The target is a halobacterial output domain-containing protein from the Natrialbaceae; the sequence shown may be a single domain of it. The site is largely helical, with adjoining loops, and mixes hydrophobic side chains with acidic ones.

Target sequence: MKSQTMRRECEQLSFRVIEAIADTMETDVIDLQPPLYSVIDPTALDLLFSGSGPIRVEFGYEGHTILVDADRTIAVDGTVYD

The binder is a nanobody with three variable loops, CDR1 to CDR3, numbered sequentially along the chain.

Starting design: QVQLQESGGGLVQPGGSLRLSCAASGSLSSDAILGWYRQPPGKQREWVATIDNKDKTNYADSVKGRFAISRDNAKNTVYLQMNDLKPEDTAVYYCNAFDSGGLSWGQGTQVTVSS

A model of the two together, with the target as the first chain:
Amino acid sequence: MKSQTMRRECEQLSFRVIEAIADTMETDVIDLQPPLYSVIDPTALDLLFSGSGPIRVEFGYEGHTILVDADRTIAVDGTVYD
Amino acid sequence: QVQLQESGGGLVQPGGSLRLSCAASGSLSSDAILGWYRQPPGKQREWVATIDNKDKTNYADSVKGRFAISRDNAKNTVYLQMNDLKPEDTAVYYCNAFDSGGLSWGQGTQVTVSS
């Protein structure tokens, strides 16, 4: 995940999340159905993590479990994406 | 973030057609997913269609075969062609862009399908 690692600091958390889901499901982002918005609002996700408080979010997407830790580390079904 | 502006909404009879436009001001990233969503009266905003930078498309089941999303990169504009319109298509239609900078929304355009 070399290119993903080098770009993550410039990307919003929500976009890193959808890329992680697509990678786990071995598909393109466009082929994810339903769109992430239908499950969790990407803007709301970004806002939750914009503060300094420790926030953890766990949600389901098409049978997968997504966890975003307080340090903004993303895991899909336990596989860490950074 | 990009600024998005919808146009082309209006009042149309069942079975009619409309084409919505969404002009983007500023630069979209090359990996942007562009889309149309709608908010029917008294309901939450729901997905309609998406298109990526390779012109690959996806549609909600309720509009498949009647609606077509497209884009014109030279004009920095995304379109929604809506055919065979039904009363349940009545909603405020929003375009959006989702890229590395996050999700951006337009202000919406009203589509009313009524006899």
């Amino acid at each position: 995940m070399k290119s993903q690692t080098m770009r993550r600091e410039c990307e919003q958390l929500s976009f890193r999340v959808i890329e992680a889901i697509a990678d786990t499901m071995e598909t393109d982002v466009i082929d994810l159905q339903p769109p992430l918005y239908s499950v969790i609002d990407p803007t709301a996700l970004d806002l939750l993590f914009s503060g300094s408080g420790p926030i953890r979010v766990e949600f389901g997407y098409e049978g997968h479990t997504i966890l975003v830790d307080a340090d903004r580390t993303i895991a899909v079904d336990g596989t860490v994406y950074d | 973030q990009v600024q998005l502006q919808e146009s082309g909404g209006g009042l149309v009879q069942p079975g009619g057609s409309l084409r919505l436009s969404c002009a983007a001001s500023g630069s979209l990233s090359s990996d942007a997913i562009l889309g149309w969503y709608r908010q029917p009266p008294g309901k939450q905003r729901e997905w309609v269609a998406t298109i990526d930078n390779k012109d690959k498309t996806n549609y909600a089941d309720s509009v498949k075969g009647r609606f077509a999303i497209s884009r014109d990169n030279a004009k920095n504009t995304v379109y929604l062609q809506m055919n065979d319109l039904k009363p349940e298509d009545t909603a405020v239609y929003y375009c959006n862009a989702f890229d590395s900078g996050g999700l951006s929304w337009g202000q919406g355009t009203q589509v009313t399908v009524s006899s």

Each round changed the binder and was compared with the current lead, the best design up to that point. All structures and all shifts in binding were computed predictions, unchecked by experiment.

## Round 1: Asp99

In CDR3, Asp99, which only grazed target Phe15, was changed to Glu. This was computed to be strongly unfavorable, and no reliable binding pose emerged. So faint a contact does not explain the cost of lengthening the side chain by one carbon.

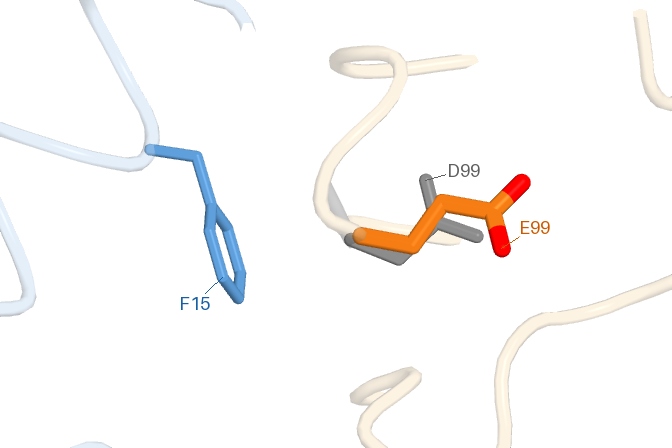
Asp99 to Glu near target Phe15, with the old side chain gray, the new one orange and target residues blue. The close-ups each come from a single predicted structure, whose polar contacts are dashed; some don't hold up in repeat predictions, and the text doesn't count them.

## Round 2: Asp31 and Ser100

The changes were Asp31 to Asn in CDR1 and Ser100 to Arg in CDR3. Binder Asp31 lay against target Phe15, near the like charges of Glu11 and Glu19. Ser100 touched target Glu11 and Phe15 and shared a backbone hydrogen bond with Gln12. The pair was computed to be very unfavorable, leaving the pose uncertain. Charge complementarity alone would have suggested a gain, so the bulk of Arg may have mattered.

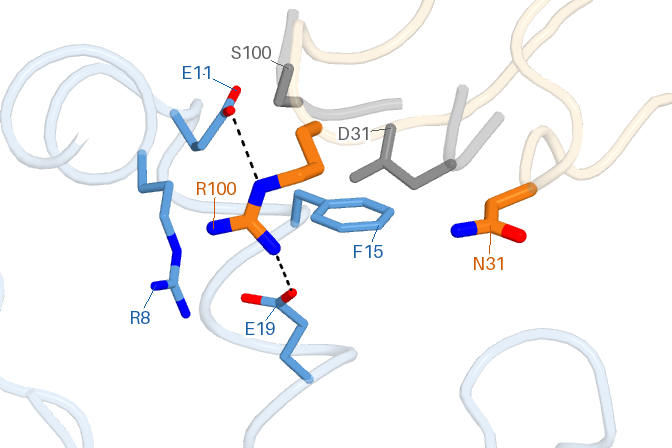
Ser100 to Arg and Asp31 to Asn, with target Glu11, Phe15 and Glu19.

## Round 3: Asp99

Asp99, at the edge of target Phe15, was changed to Gly. The computed effect was unfavorable. Gly still brushed Phe15 and binder Thr50 gained contact with target Ile30, but binder Arg45 lost target Tyr37 and Ser100 lost Phe15. In this setting, a more flexible loop may have settled differently.

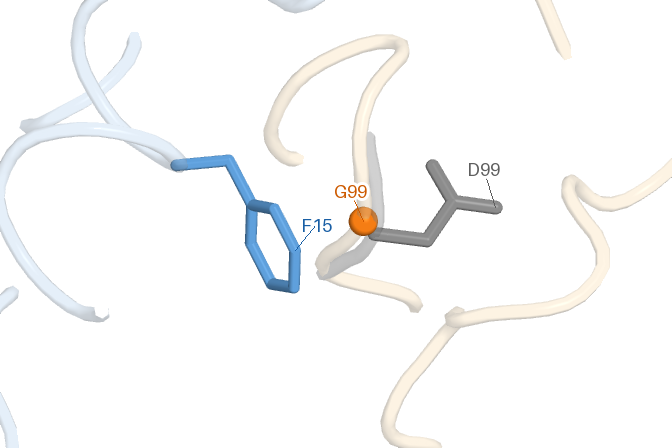
Asp99 to Gly beside target Phe15.

## Round 4: Phe98, Gly102 and Leu103

CDR3 took Phe98 to Val, Gly102 to Arg and Leu103 to Phe. Phe98 sat against target Ser14, Phe15, Ile18 and Pro42; Gly102 skimmed Gln12, Ser14 and Asp46; Leu103 rested on Pro42. Together they were computed to be highly unfavorable, with no dependable pose. Val may have underfilled the hydrophobic patch, or the larger residues may have crowded it.

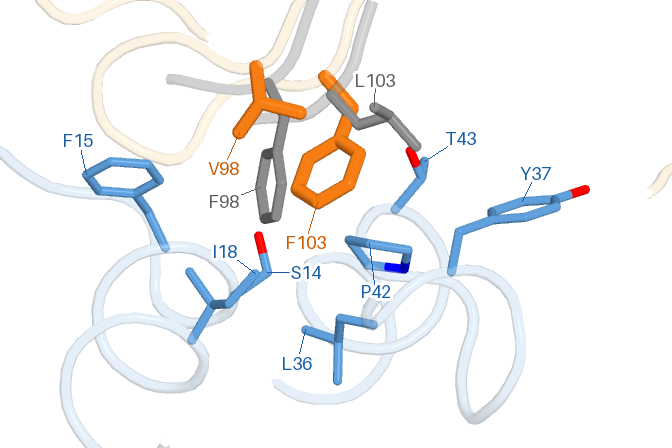
Phe98 to Val and Leu103 to Phe, overlaid on the lead's pose near target Phe15, Ile18 and Pro42.

## Round 5: Asp31, Tyr59 and Phe98

This round combined Asp31 to Gly, Tyr59 to Asp and Phe98 to Asn. Binder Asp31 touched target Phe15, Tyr59 in CDR2 grazed target Gln33, and Phe98 covered the hydrophobic patch. The prediction was sharply unfavorable, and the binder could not be placed reliably. A small polar amide is probably a poor substitute for a ring there, though the change was not isolated.

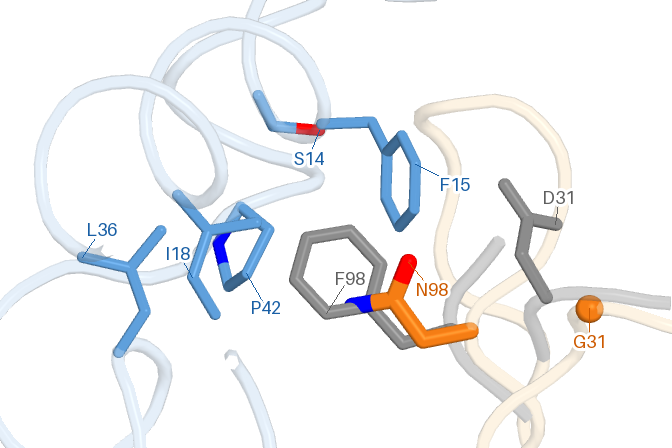
Phe98 to Asn and Asp31 to Gly, overlaid on the lead's pose near target Phe15, Ile18 and Pro42.

## Round 6: Asn58, Tyr59 and Phe98

Here the changes were Asn58 to Arg, Tyr59 to Ile and Phe98 to Glu. Asn58, in CDR2, hydrogen-bonded to the backbone of target Ile30, Tyr59 was marginal to Gln33, and Phe98 lay on the patch around Phe15. The set was computed to be heavily unfavorable and gave no clear pose. Burying a carboxylate among nonpolar groups is costly and may have contributed.

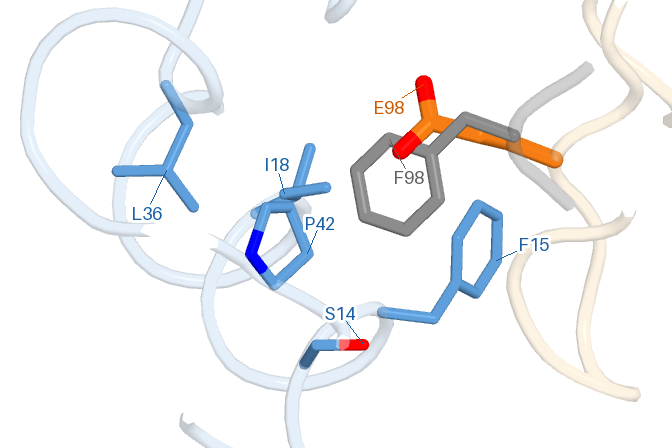
Phe98 to Glu, with target Phe15, Ile18, Leu36 and Pro42.

## Round 7: Lys56, Asn58 and Ser100

Lys56 to Arg and Asn58 to Gly in CDR2 accompanied Ser100 to Arg. Lys56 formed salt bridges with target Asp28 and Asp31 and leaned on Ile30; Asn58 bonded to the Ile30 backbone; Ser100 met target Glu11, Gln12 and Phe15. A large unfavorable shift was computed, without a trustworthy pose. Arg100 was shared with round 2, making it a suspect without proving it responsible.

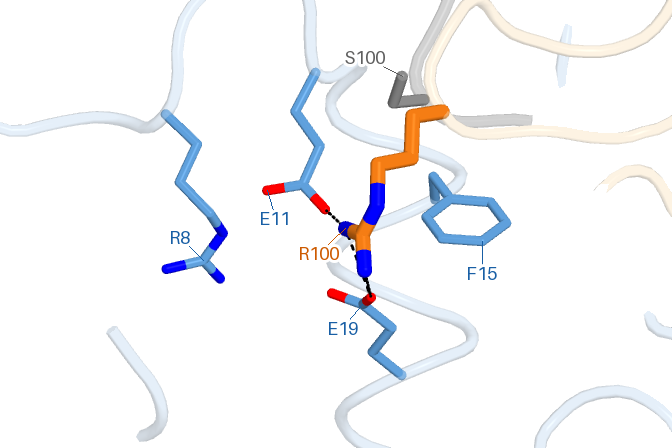
Ser100 to Arg, with target Arg8, Glu11, Phe15 and Glu19.

## Round 8: Ile51

Ile51 of CDR2, in only faint contact with target Ile30, was changed to Gln. This was computed to be severely unfavorable, and the pose became doubtful. The contacts offer little explanation. This position usually faces a nanobody's core, so a polar residue may have unsettled the loop's support.

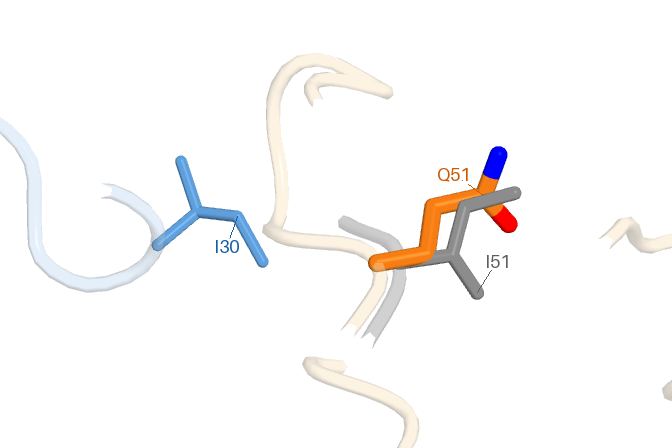
Ile51 to Gln, overlaid on the lead's pose near target Ile30.

## Round 9: Asp52

Asp52, lying against target Ile30 from CDR2, was changed to Phe. The calculation rated this very unfavorable and found no convincing pose. A ring might seem to suit an isoleucine, but space may have been short, or Asp may have helped shape its own loop.

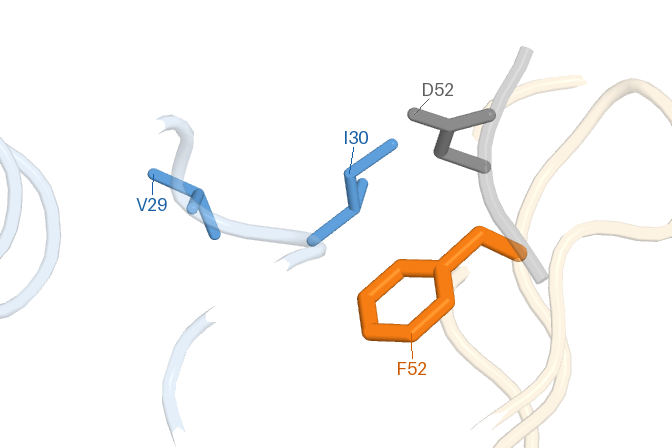
Asp52 to Phe, with target Val29 and Ile30.

## Round 10: Asn58 and Leu103

The changes were Asn58 to Thr and Leu103 to Met. Asn58 held its hydrogen bond to the target Ile30 backbone, and Leu103 touched target Pro42. The pair was computed to be favorable and became the current lead. Thr58 traded the hydrogen bond for packing against Ile30, joined by binder Thr50, while Met103 reached target Tyr37 as well as Pro42. Broader nonpolar contact at either place could account for the gain.

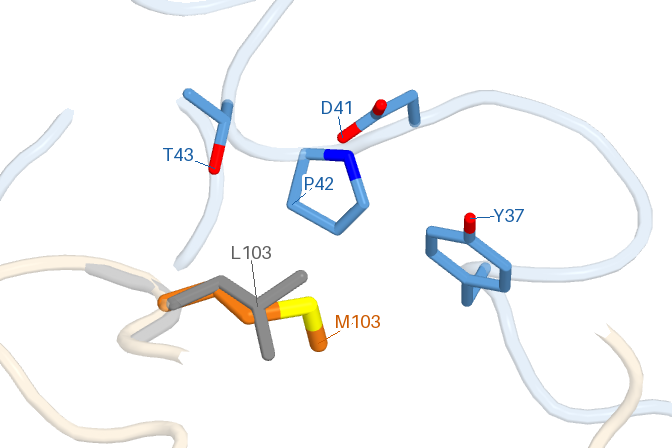
Leu103 to Met, with target Tyr37, Pro42 and Thr43.

## Round 11: Asp52

Asp52 to Phe was tried on the new lead, where Asp52 still touched target Ile30. It was again computed to be strongly unfavorable, with no settled pose. The nearby Thr58 evidently did not make the ring acceptable.

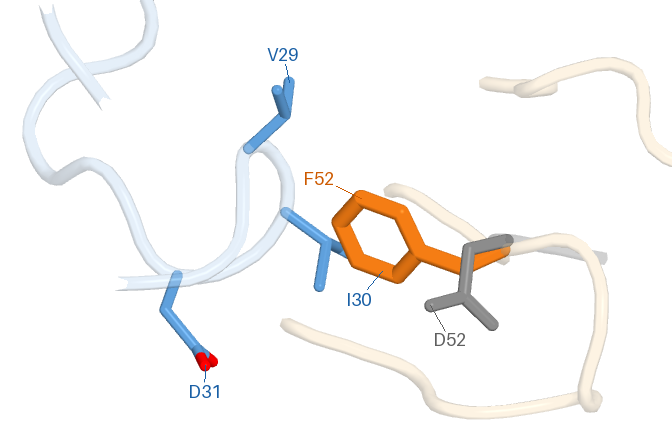
Asp52 to Phe, overlaid on the lead's pose near target Val29, Ile30 and Asp31.

## Round 12: Thr58, Asp99 and Ser100

This round brought Thr58 to Ala, Asp99 to Gly and Ser100 to Gln. Thr58 touched target Ile30, Asp99 grazed Phe15, and Ser100 now contacted Glu11 and the Gln12 backbone. The computed result was favorable, and all three changes were carried forward. Ala58 and Gly99 kept their predecessors' contacts, while Gln100 preserved those of Ser and added target Phe15. Its longer, neutral side chain may have helped, but the credit could not be divided here.

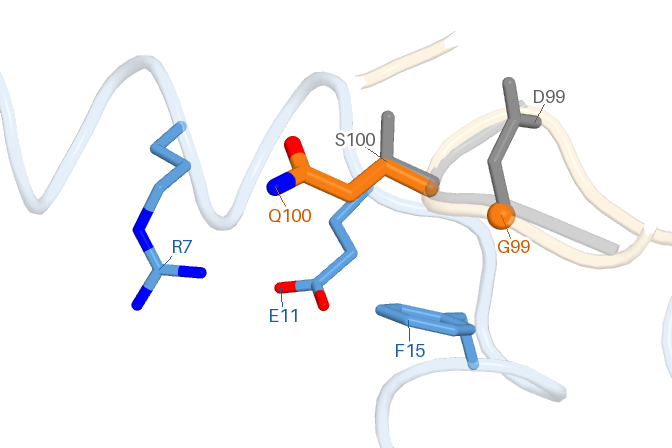
Ser100 to Gln and Asp99 to Gly, with target Arg7, Glu11 and Phe15.

## Round 13: Asp52 and Met103

Asp52 to Leu was paired with Met103 to Trp. Asp52 touched target Ile30, and Met103 spanned target Tyr37 and Pro42. The variant was computed to be far less favorable than the current lead and lacked a reliable pose. Both changes added bulk, and either might have obstructed the fit.

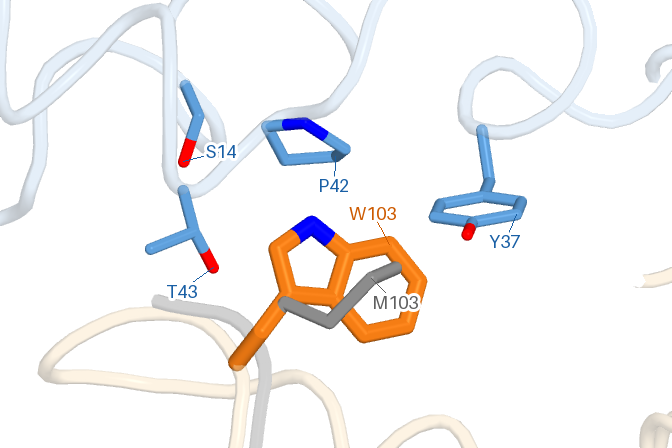
Met103 to Trp, overlaid on the lead's pose near target Tyr37 and Pro42.

## Round 14: Gly99

Gly99, just within reach of target Phe15, was changed back to Asp. The reversal was computed to be unfavorable. Asp also only grazed Phe15, but Met103 lost its contact with target Tyr37. Gly thus helped here after hurting in round 3, which suggests that this position acted through loop shape and depended on the surrounding sequence.

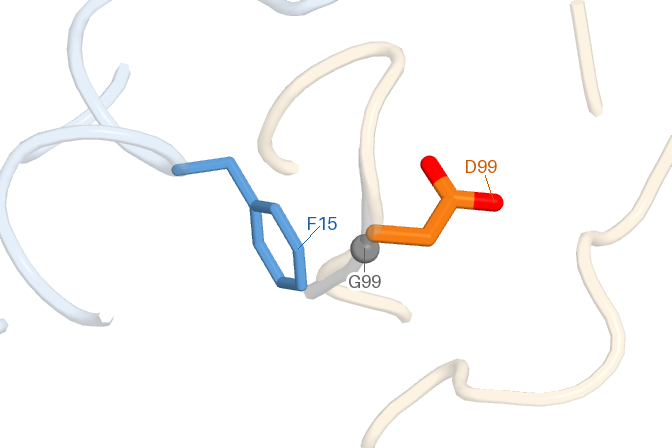
Gly99 to Asp beside target Phe15.

## Round 15: Thr50, Phe98 and Gly102

The changes were Thr50 to Gly, Phe98 to His and Gly102 to Thr. Thr50, in CDR2, touched target Ile30; Phe98 now covered Leu36 along with Ser14, Phe15, Ile18 and Pro42; Gly102 skimmed Gln12, Ser14 and Asp46. The combination was computed to be highly unfavorable.

His98 kept target Phe15 and Ile18, but left Ser14, Leu36 and Pro42 for Val29 and a hydrogen bond to Glu19. Thr102 met target Gln12, to which binder Gly101 and Met103 made new hydrogen bonds, and Met103 reached Ile18. Meanwhile Gly50 nearly lost target Ile30, binder Asp31 left Phe15, and Gln100 left Glu11. The new polar bonds apparently could not repay the disrupted packing.

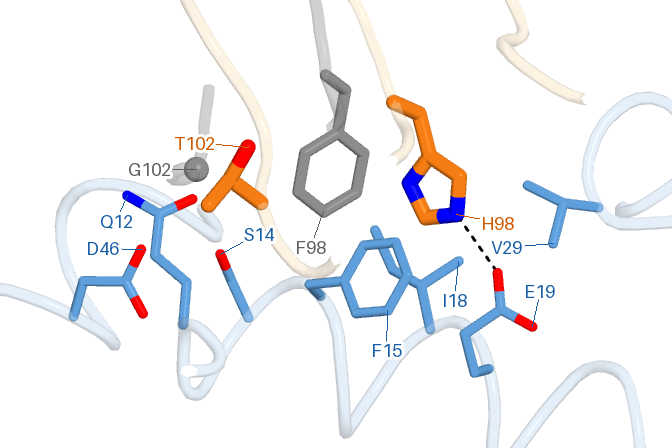
Phe98 to His and Gly102 to Thr, with target Gln12, Phe15, Ile18, Glu19 and Val29.

## Round 16: Asp31, Phe98 and Gly102

Asp31 to Trp came with Phe98 to Pro and Gly102 to Ser. Binder Asp31 lay on target Phe15 near Glu19, Phe98 covered the hydrophobic patch, and Gly102 sat at its rim. The outcome was computed to be very unfavorable, with the pose unresolved. Pro removes the aromatic ring and constrains the backbone, a plausible cause, though the other changes may have contributed.

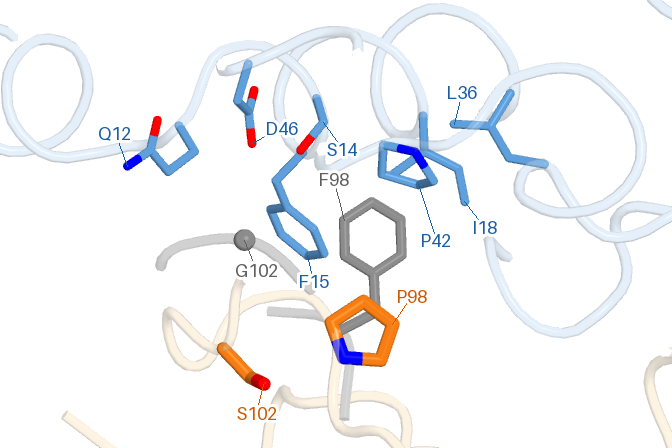
Phe98 to Pro and Gly102 to Ser, overlaid on the lead's pose near target Ser14, Phe15, Ile18 and Pro42.

## Round 17: Asp52 and Gln100

This round made Asp52 to Tyr and Gln100 to Arg. Asp52 touched target Ile30, while Gln100 met Glu11, Phe15 and the Gln12 backbone. The computation showed a large unfavorable effect. Both new residues kept those contacts, and Arg100 added a salt bridge to target Glu11. However, binder Asp31 lost target Phe15, and Lys56 lost its bridge to target Asp31. Given rounds 9 and 11, the ring at position 52 could have been enough to explain the result.

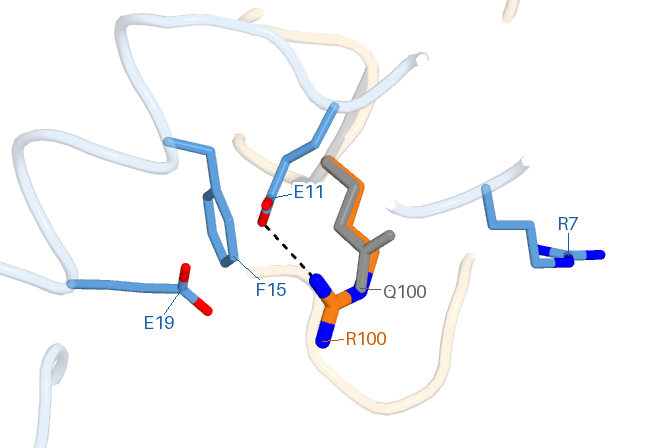
Gln100 to Arg, with target Arg7, Glu11, Phe15 and Glu19.

## Round 18: Thr50

Thr50, resting against target Ile30, was changed to Ser. This was computed to be favorable, and the variant became the current lead. Ser50 still touched Ile30, so the contacts do not explain the gain; losing a methyl group may have eased a tight fit.

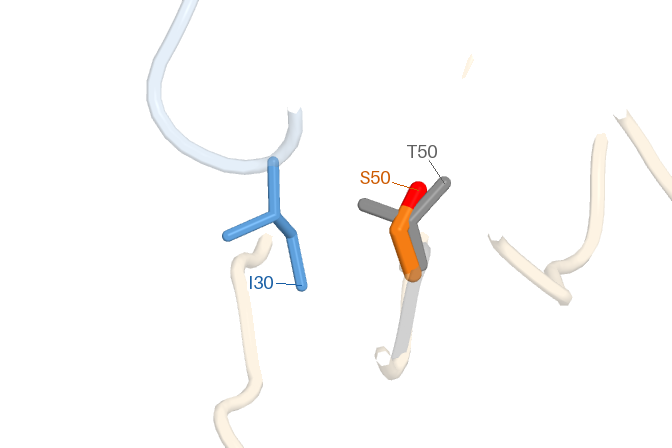
Thr50 to Ser beside target Ile30.

## Round 19: Ile33

In CDR1, Ile33, which touched target Val29, was changed to Val. The computed effect was essentially neutral, and the lead kept Ile. Val33 maintained the contact, suggesting that the extra carbon was dispensable.

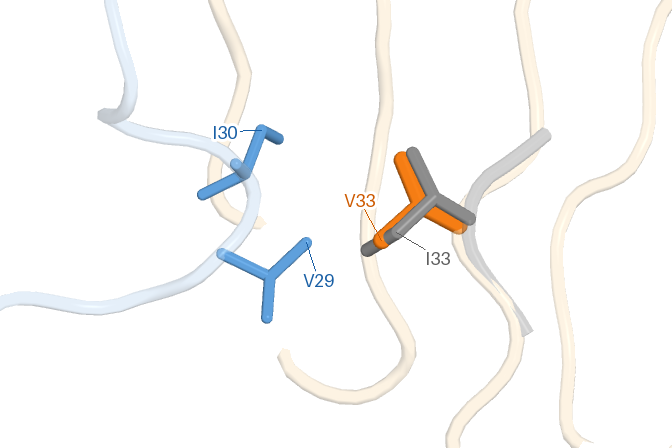
Ile33 to Val, with target Val29 and Ile30.

## What this target wants

The best design came from round 18 and carried Thr50 to Ser, Asn58 to Ala, Asp99 to Gly, Ser100 to Gln and Leu103 to Met. Its binding was computed to be far more favorable than the starting design's, with a confidently modelled interface.

Final design: QVQLQESGGGLVQPGGSLRLSCAASGSLSSDAILGWYRQPPGKQREWVASIDNKDKTAYADSVKGRFAISRDNAKNTVYLQMNDLKPEDTAVYYCNAFGQGGMSWGQGTQVTVSS

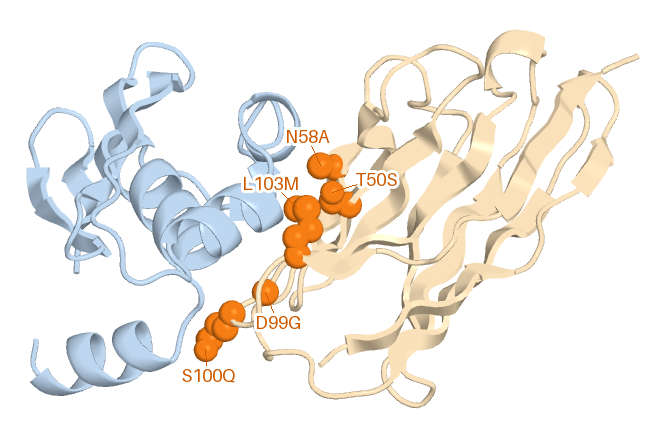
The final complex, with the target pale blue, the binder pale orange and side chains that differ from the start as orange spheres.

In CDR3, the predictions favor Phe98 on the target patch of Phe15, Ile18, Leu36 and Pro42. Every replacement fared badly, though always alongside other changes. They also favor flexible, nonpolar Met103 across target Tyr37 and Pro42, and neutral Gln100 by Glu11, Gln12 and Phe15, with Gly99 preferred only in the later sequence context.

Around target Ile30, they favor compact residues: Ser50, Asp52 and Ala58, the last no longer a close contact in the final model. Lys56 supplies positive charge for target Asp28 and Asp31, and either Ile or Val at position 33 suits target Val29. In the framework, binder Tyr37, Arg45 and Trp105 meet target Tyr37, while Trp47 covers target Gln33 and Pro35; these were never varied.

The predictions argue against large hydrophobic residues at position 52, Gln at 51 and Glu at 99. They also discourage adding positive charge simply because the target is acidic: every variant with a new Arg was computed to be much less favorable, although none tested it alone.